Scientist: The target is an ArsR/SmtB family metalloregulator, a transcription factor from Ectobacillus ponti. Its sequence, possibly a single domain, is: MMEEYYAAEIQYVEGADILKALGHPIRLHLVNLLLKEGKANVKTLHTKLDLPQSTVSLHLAKLRYHNLVKGTRSGLEMYYEIADERISKIIKSIG

The starting binder is an antibody Fv with these heavy and light chains: VH: QVQLQESGPGLVKPSQTLSLTCTVSGGSLTDDGSYWSWIRQPPGKGLEWIGVIDYEGTIIYSPSLKSRVSISWDTSKNQFSLKLSSVTPADTAVYYCARGLHTGGAYYFDYWGQGTMVTVSS VL: QSALTQPPSVSGTPGQSVTISCAGANNDVGAVKYVSWYQQLPGTAPKLMIYKVKTRASGIPDRFSGSKSGNTASLTISGLQAEDEADYYCASAEKILRIVFGTGTKLTVL

A model of the two together, with the target as the first chain:
Amino acid sequence: MMEEYYAAEIQYVEGADILKALGHPIRLHLVNLLLKEGKANVKTLHTKLDLPQSTVSLHLAKLRYHNLVKGTRSGLEMYYEIADERISKIIKSIG
Amino acid sequence: QVQLQESGPGLVKPSQTLSLTCTVSGGSLTDDGSYWSWIRQPPGKGLEWIGVIDYEGTIIYSPSLKSRVSISWDTSKNQFSLKLSSVTPADTAVYYCARGLHTGGAYYFDYWGQGTMVTVSS
Amino acid sequence: QSALTQPPSVSGTPGQSVTISCAGANNDVGAVKYVSWYQQLPGTAPKLMIYKVKTRASGIPDRFSGSKSGNTASLTISGLQAEDEADYYCASAEKILRIVFGTGTKLTVL
């Protein structure tokens, strides 16, 4: 009972954190673009979204903090991709 | 309930930097879904949106002004500020700060400051 | 320039209905999807009248109504009163967090 109660409560905390991290229009747009592209660097993301690079970096950092995206260095570039498989289901549900 | 008040110099010389502060009361700059804008109106002309800082610190500028404009905030003082560099007489206007909200995909400004006139003249 | 186009002026007599248009560019589908309307009395700050095309702000009488058709939003003022004489602006988002105001319309009550 105690372990099951803790597991259920942690699931609500995790779910709330995921939804809060997605709760910004720019972050939803970024996530949708990353789902489409597979991997992308900030140059590609800010160009396709027509947003300042600093704005894209701000919102990528928020997604990365919640483990929704991950960064991988390839040469001099940092590439981002979706790191949580639940994201595609969430986006389809609201789209 | 929410009140906004613009403050700053009313006269600025050409080539200098115009600097304004908006002090907010009755609400917080970080209230979810809120965004905080600067808007100007030259005498006898229409409203021109300058830029925004939102509740998470996201900053977007008008494309026509982005090379000269800077918006910042101090959340501990509940204030946000506008700087417009290299001003000319064409920057003479009433400057407003305004609170915006978004609901269901719509953006709208529900609270406005009274406005402050800034004249750019030698 | 990414302004929404409004007529420079409209006029009416007390008791009439008048309509102010707000048109997006021809190929800007959705330019008026979520329009808001502001009244600016002489010497004052703008005041929110309508948002989300047709939702009245708190305290706004129902003789102010909003609508859209195609790429044009409209503000209709029925039962026109002398105090309705003002400048009227529409506004909409052209991108996330990027707002554009209409060109403005002066309403004269004859």

What is the site like?

Colleague: It spans helices and adjoining loops, mixing hydrophobic, polar and charged side chains. The structures are models, and every verdict on binding is a prediction drawn from them, not a measurement. Numbering runs sequentially along each chain, and residues not marked heavy or light are the target's.

Initially, in CDR-H2, heavy Asp54 hydrogen-bonds to His24, while heavy Tyr55 rests against His24 and bonds to Gly23's backbone. Heavy Glu56 forms salt bridges with Arg27 and Lys62, heavy Thr58 bonds to His59, and heavy Ile59's backbone bonds to Thr55. In CDR-L3, light Ile96 lies against Pro25 and Ile26, and light Arg98 pairs with Asp50.

Scientist: As a first step, does heavy Asp54→Thr/Tyr55→Phe/Glu56→Ile/Ile59→Gly give better affinity?

Colleague: No, predicted affinity is far poorer, and no reliable complex emerges. The changes remove the carboxylates facing His24, Arg27 and Lys62, while glycine may loosen the backbone that meets Thr55. Any of these could contribute.

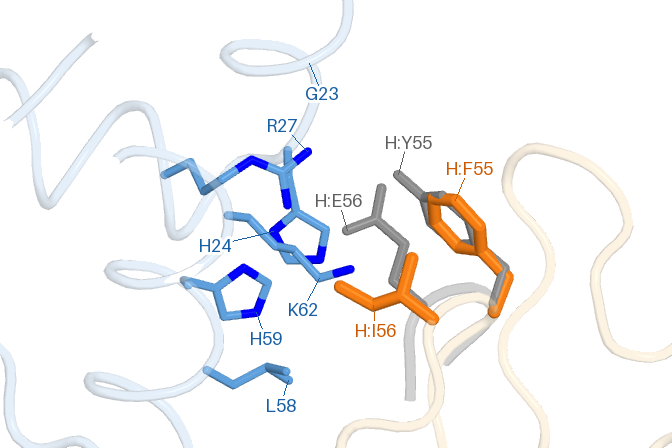
Heavy Glu56→Ile/Tyr55→Phe overlaid on the earlier pose near His24, Arg27 and Lys62, with old side chains gray, new ones orange and target residues blue. In every panel, a dashed line is a polar contact in that particular model; some don't hold up in repeat predictions, and the text doesn't count them.

Scientist: True or false: heavy Ser34→Ala with light Glu94→Leu/Ile96→Leu would outperform the start.

Colleague: True, it is predicted to outperform it, and becomes the working design. Light Leu96 gives up Pro25, keeps Ile26 and reaches His29, Leu49 and Leu51, so its different branching may suit that largely hydrophobic patch. Heavy Thr58 also gains a hydrogen bond to His24, and heavy Lys66, in the framework, a salt bridge with Asp50. The other two changed positions make no lasting contact, though they may share the credit.

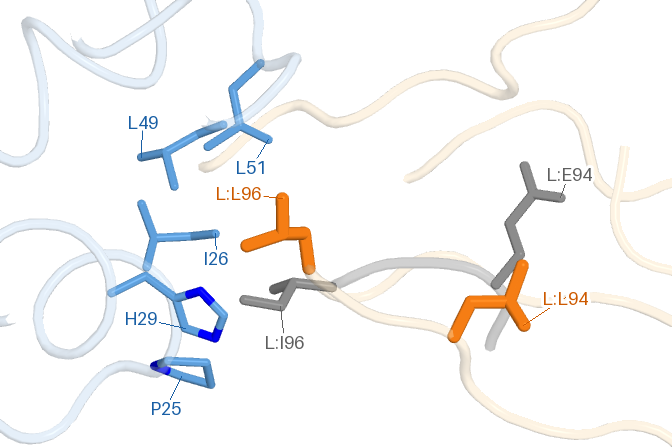
Light Ile96→Leu/Glu94→Leu with Pro25, Ile26, His29, Leu49 and Leu51.

Scientist: Where does heavy Ile59→Leu/Ile60→Val/Tyr61→Arg with light Leu96→Lys stand against the working design?

Colleague: Far behind in predicted binding, with no dependable pose. Heavy Ile60 normally sits against Ile26 and Leu51, and heavy Tyr61 against Pro52. Putting charges in place of that ring and light Leu96 plausibly spoils nonpolar packing.

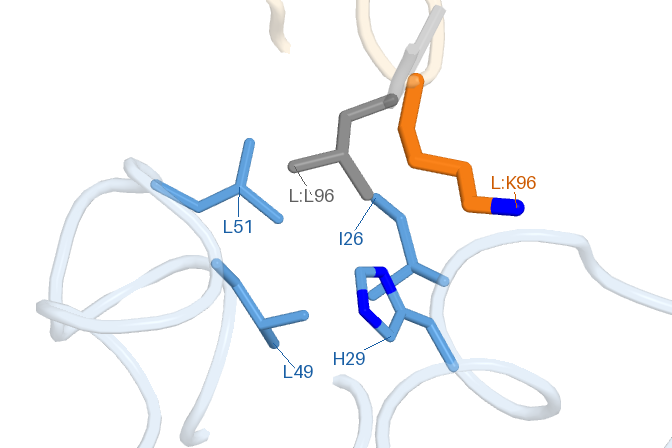
Light Leu96→Lys beside Ile26, His29, Leu49 and Leu51.

Scientist: Assess whether heavy Tyr55→Gly/Thr58→Gln damages binding.

Colleague: It does; predicted binding suffers badly, and the placement becomes uncertain. Heavy Tyr55 only grazes Gly23 and His24 in the working design, but heavy Thr58 bonds to both His24 and His59. Glutamine may be too long there, or glycine may make the loop too flexible.

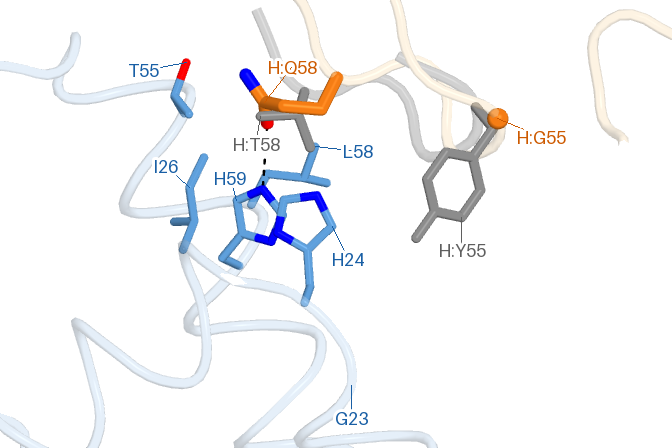
Heavy Thr58→Gln/Tyr55→Gly near Gly23, His24 and His59.

Scientist: In deciding what to keep, should we expect heavy Tyr35→Val/Glu56→Ile/Ile60→Leu with light Leu97→Val to bind worse?

Colleague: Yes, it is predicted to bind far worse, without a trustworthy pose. Isoleucine cannot replace heavy Glu56's salt bridges, and valine shortens light Leu97, which covers Pro25 and Ile26. Both are suspects, though neither change is isolated.

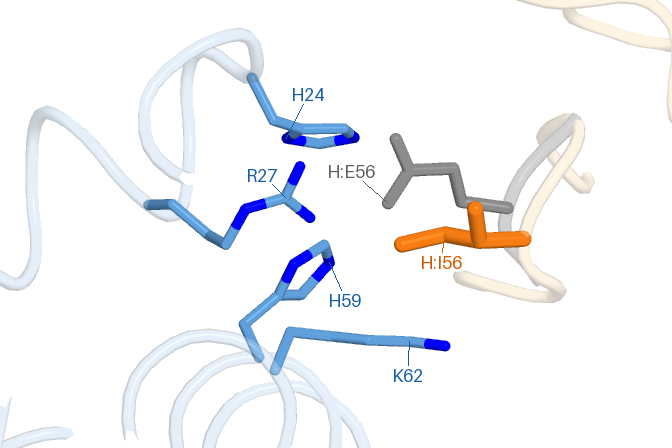
Heavy Glu56→Ile near His24, Arg27, His59 and Lys62.

Scientist: Does light Ala31→Leu/Val53→Gly improve affinity?

Colleague: No, predicted affinity is about equal. These positions, in CDR-L1 and CDR-L2, have no consistent target contact before or after, which fits the result. The working design stays as it is.

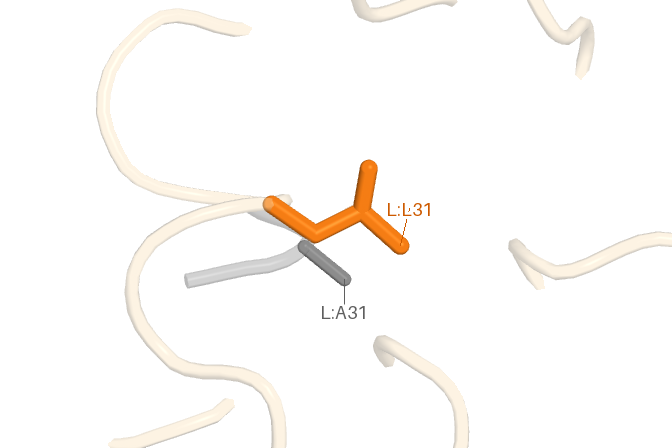
Light Ala31→Leu, with no target residue close enough to draw.

Scientist: True or false: heavy Tyr35→Asp/Thr58→Met with light Leu96→Tyr/Arg98→Ser would beat the working design.

Colleague: False, it is predicted to underperform greatly, and the model cannot place it confidently. Methionine lacks the hydroxyl heavy Thr58 offers the histidines, and serine probably cannot reach Asp50's backbone as light Arg98 does. Tyrosine may also crowd the patch light Leu96 occupies.

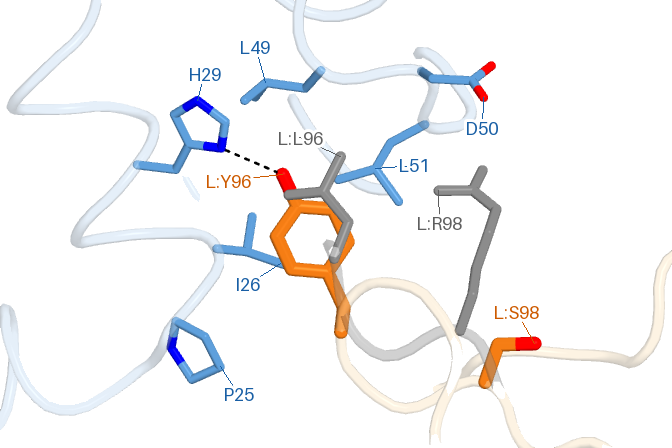
Light Leu96→Tyr/Arg98→Ser near Ile26, His29, Leu49, Asp50 and Leu51.

Scientist: Where does heavy Asp54→Ile with light Leu96→Ile stand?

Colleague: Far behind by prediction, with no settled pose. Isoleucine's side chain cannot make heavy Asp54's hydrogen bond to His24. Light Ile96 is compatible with a bound model in the starting design, so I suspect the heavy change, though the reversal may add to the cost.

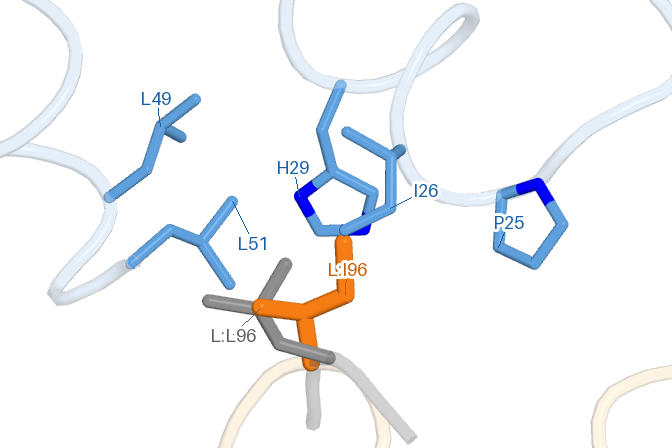
Light Leu96→Ile beside Pro25, Ile26, His29, Leu49 and Leu51.

Scientist: Assess whether heavy Asp54→Glu/Glu56→Tyr/Ile60→Thr with light Arg98→Tyr harms binding.

Colleague: It does; computed binding falls steeply, and the arrangement is unresolved. Tyrosines replace two charged residues, heavy Glu56 facing Arg27 and Lys62, and light Arg98 facing Asp50. Threonine also brings polarity toward Ile26 and Leu51. The cause could be any combination of the changes.

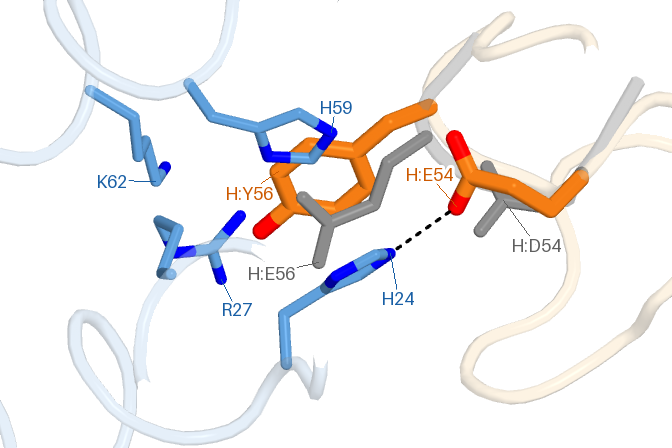
Heavy Glu56→Tyr/Asp54→Glu near His24, Arg27 and Lys62.

Scientist: For the next step, should heavy Ile60→Val with light Ala57→Ser bind worse?

Colleague: No, it is predicted to bind better, and both changes enter the working design. Heavy Val60 keeps Leu51 but releases Ile26, while heavy Glu56 gains packing against His24. Light residue 57 has no stable contact either way. Perhaps the smaller valine lets CDR-H2 settle, but the contacts don't fully explain the gain.

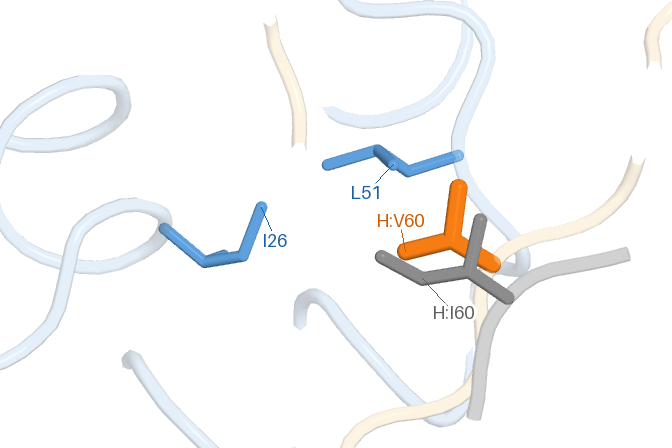
Heavy Ile60→Val beside Ile26 and Leu51.

Scientist: Does heavy Tyr35→Arg/Ile59→Thr give better affinity?

Colleague: No, predicted affinity is poorer. Heavy Thr59 keeps the backbone bond to Thr55 and adds a side-chain one. But heavy Arg35 only brushes Pro25, where tyrosine also brushed His24, and light Leu96 loses Leu49. An extra hydrogen bond apparently need not improve the whole interface.

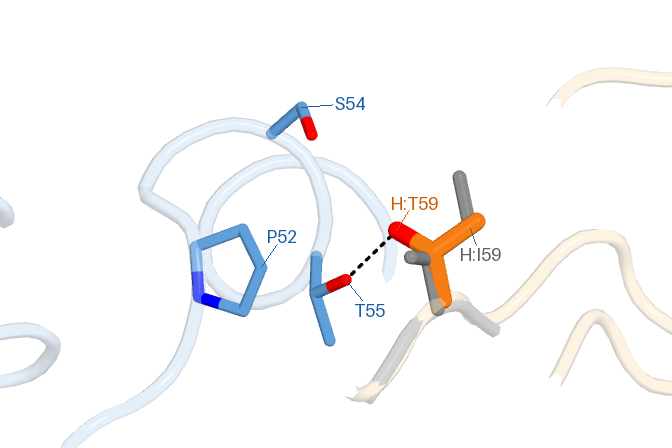
Heavy Ile59→Thr near Pro52, Ser54 and Thr55.

Scientist: True or false: heavy Asp31→Glu/Thr58→Ser/His102→Met with light Ala93→Gly would outperform the working design.

Colleague: True, it is predicted to do better, and all four changes carry forward. Heavy Ser58 keeps the hydrogen bond to His59 but gives up threonine's bond to His24 and its packing against both histidines. Heavy Met102, in CDR-H3, just reaches Pro25, and the other two make no persistent contact. These contacts leave the improvement unexplained.

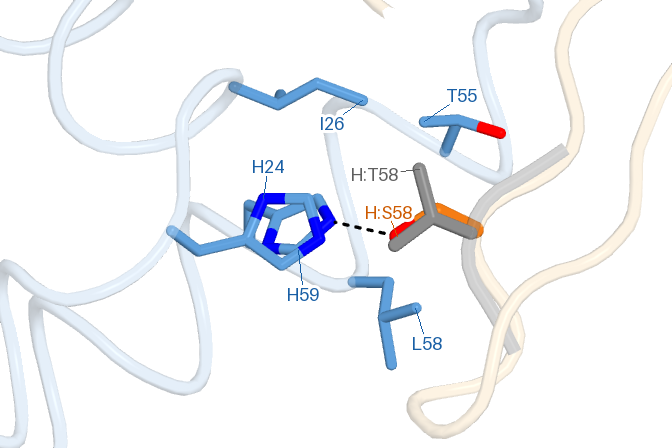
Heavy Thr58→Ser near His24, Thr55 and His59.

Scientist: Where does heavy Glu56→Leu/Ile59→Leu/Tyr61→Pro with light Leu96→Tyr stand?

Colleague: Far behind in predicted binding. Heavy Leu56 merely skims Arg27 and Lys62, with both salt bridges gone. Heavy Leu59 and heavy Pro61 retain their predecessors' contacts. Light Tyr96 adds Ile26 and a hydrogen bond to His29, and heavy Met102 settles against Pro25, but light Leu97 loses Ile26 and light Arg98 loses a salt bridge with Asp50. The lost charge pairs probably outweigh the additions.

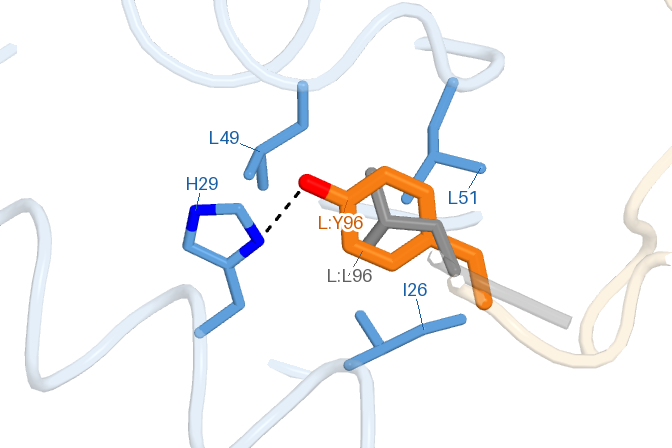
Light Leu96→Tyr beside Ile26, His29, Leu49 and Leu51.

Scientist: Assess whether heavy Gly57→Asn/Ser58→Tyr with light Leu96→Phe/Leu97→Pro damages binding.

Colleague: It does; predicted binding drops sharply, and no convincing pose appears. Heavy Gly57 lies near Leu58 and heavy Ser58 bonds to His59, so larger residues may not fit. Proline could also distort CDR-L3 where it meets Pro25 and Ile26.

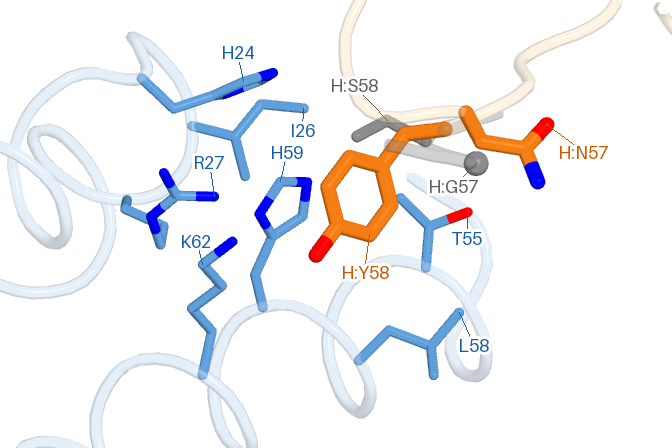
Heavy Ser58→Tyr/Gly57→Asn near His24, Leu58 and His59.

Scientist: Should light Leu96→His/Leu97→Met bind worse than the working design?

Colleague: Yes, far worse by prediction. Light His96 keeps leucine's partners and adds a hydrogen bond to Leu49's backbone. However, light Met97 holds Ile26 without Pro25, and heavy Glu56 loses its salt bridge with Lys62. That suggests a CDR-L3 change can disturb the heavy chain's fit.

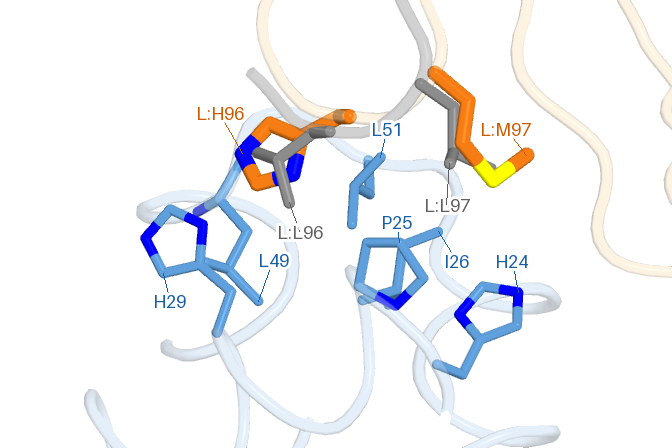
Light Leu96→His/Leu97→Met near Pro25, Ile26, His29, Leu49 and Leu51.

Scientist: Does heavy Ala34→Ser/Ser58→Thr with light Leu96→Ile give better affinity?

Colleague: No, predicted affinity is far poorer with these three starting residues restored. Heavy Thr58 regains its contacts with both histidines, light Ile96 trades Leu49 for Ile26, and heavy Ser34 remains clear of the target. Losing Leu49 may matter, but the contacts hardly account for so large a drop.

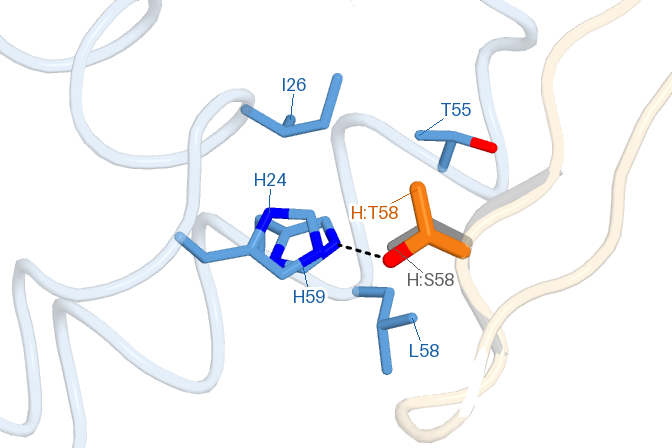
Heavy Ser58→Thr near His24, Thr55 and His59.

Scientist: True or false: heavy Tyr35→Phe/Asp54→Glu/Val60→Ala with light Leu97→Arg would outperform the working design.

Colleague: False, it is predicted to fall far short, with no credible pose. Arginine brings charge to nonpolar Pro25 and Ile26, alanine may not reach Leu51, and glutamate's extra length could upset the bond to His24. Their effects cannot be separated.

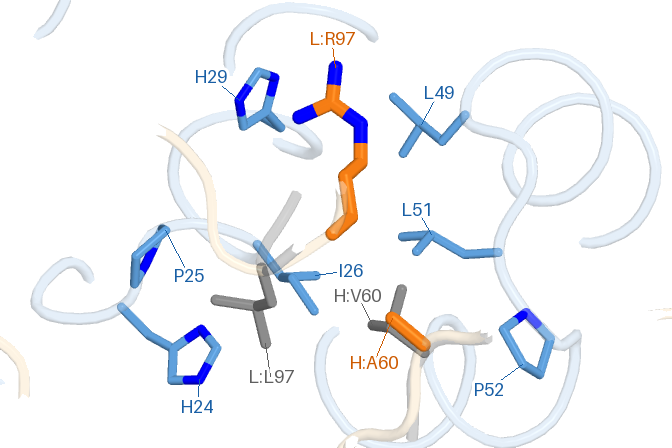
Light Leu97→Arg and heavy Val60→Ala overlaid on the earlier pose near Pro25, Ile26 and Leu51.

Scientist: Which design is best overall?

Colleague: The working design from step twelve, predicted to bind far better than the start, with a confidently modelled interface. It carries heavy Asp31→Glu/Ser34→Ala/Thr58→Ser/Ile60→Val/His102→Met and light Ala57→Ser/Ala93→Gly/Glu94→Leu/Ile96→Leu. Its sequences are: VH: QVQLQESGPGLVKPSQTLSLTCTVSGGSLTEDGAYWSWIRQPPGKGLEWIGVIDYEGSIVYSPSLKSRVSISWDTSKNQFSLKLSSVTPADTAVYYCARGLMTGGAYYFDYWGQGTMVTVSS VL: QSALTQPPSVSGTPGQSVTISCAGANNDVGAVKYVSWYQQLPGTAPKLMIYKVKTRSSGIPDRFSGSKSGNTASLTISGLQAEDEADYYCASGLKLLRIVFGTGTKLTVL

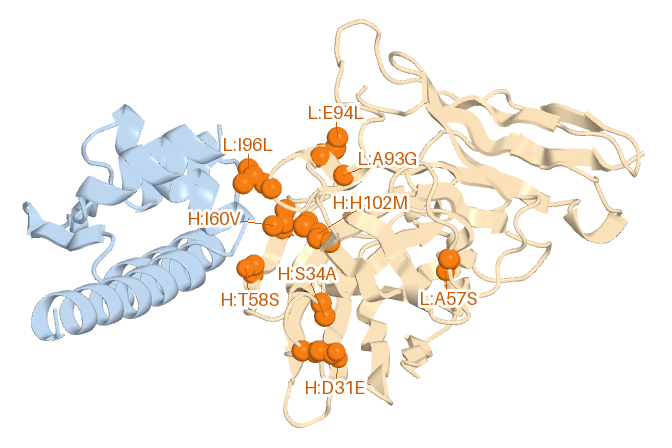
The whole final complex, with the target pale blue, the binder pale orange and side chains that differ from the start as orange spheres.

Scientist: So what does this target want from a binder?

Colleague: The predictions favor an interface carried by CDR-H2 and CDR-L3, though every step combines changes, so individual preferences are inferences. On the polar side, they favor heavy Asp54 and heavy Tyr55 at His24, acidic heavy Glu56 for Arg27 and Lys62, and a small hydroxyl at heavy 58 for His59. Heavy Ile59's backbone meets Thr55, while basic heavy Lys66 and light Arg98 pair with Asp50.

For packing, they favor light Leu96 against His29, Leu49 and Leu51, light Leu97 over Pro25 and Ile26, heavy Val60 against Leu51, and heavy Tyr61 on Pro52. Light Lys95 also rests against His29.

They argue against replacing heavy Asp54 or heavy Glu56, adding bulk at heavy 58, putting charges or rings in place of the two light-chain leucines, and gaining a hydrogen bond at the expense of existing packing or salt bridges.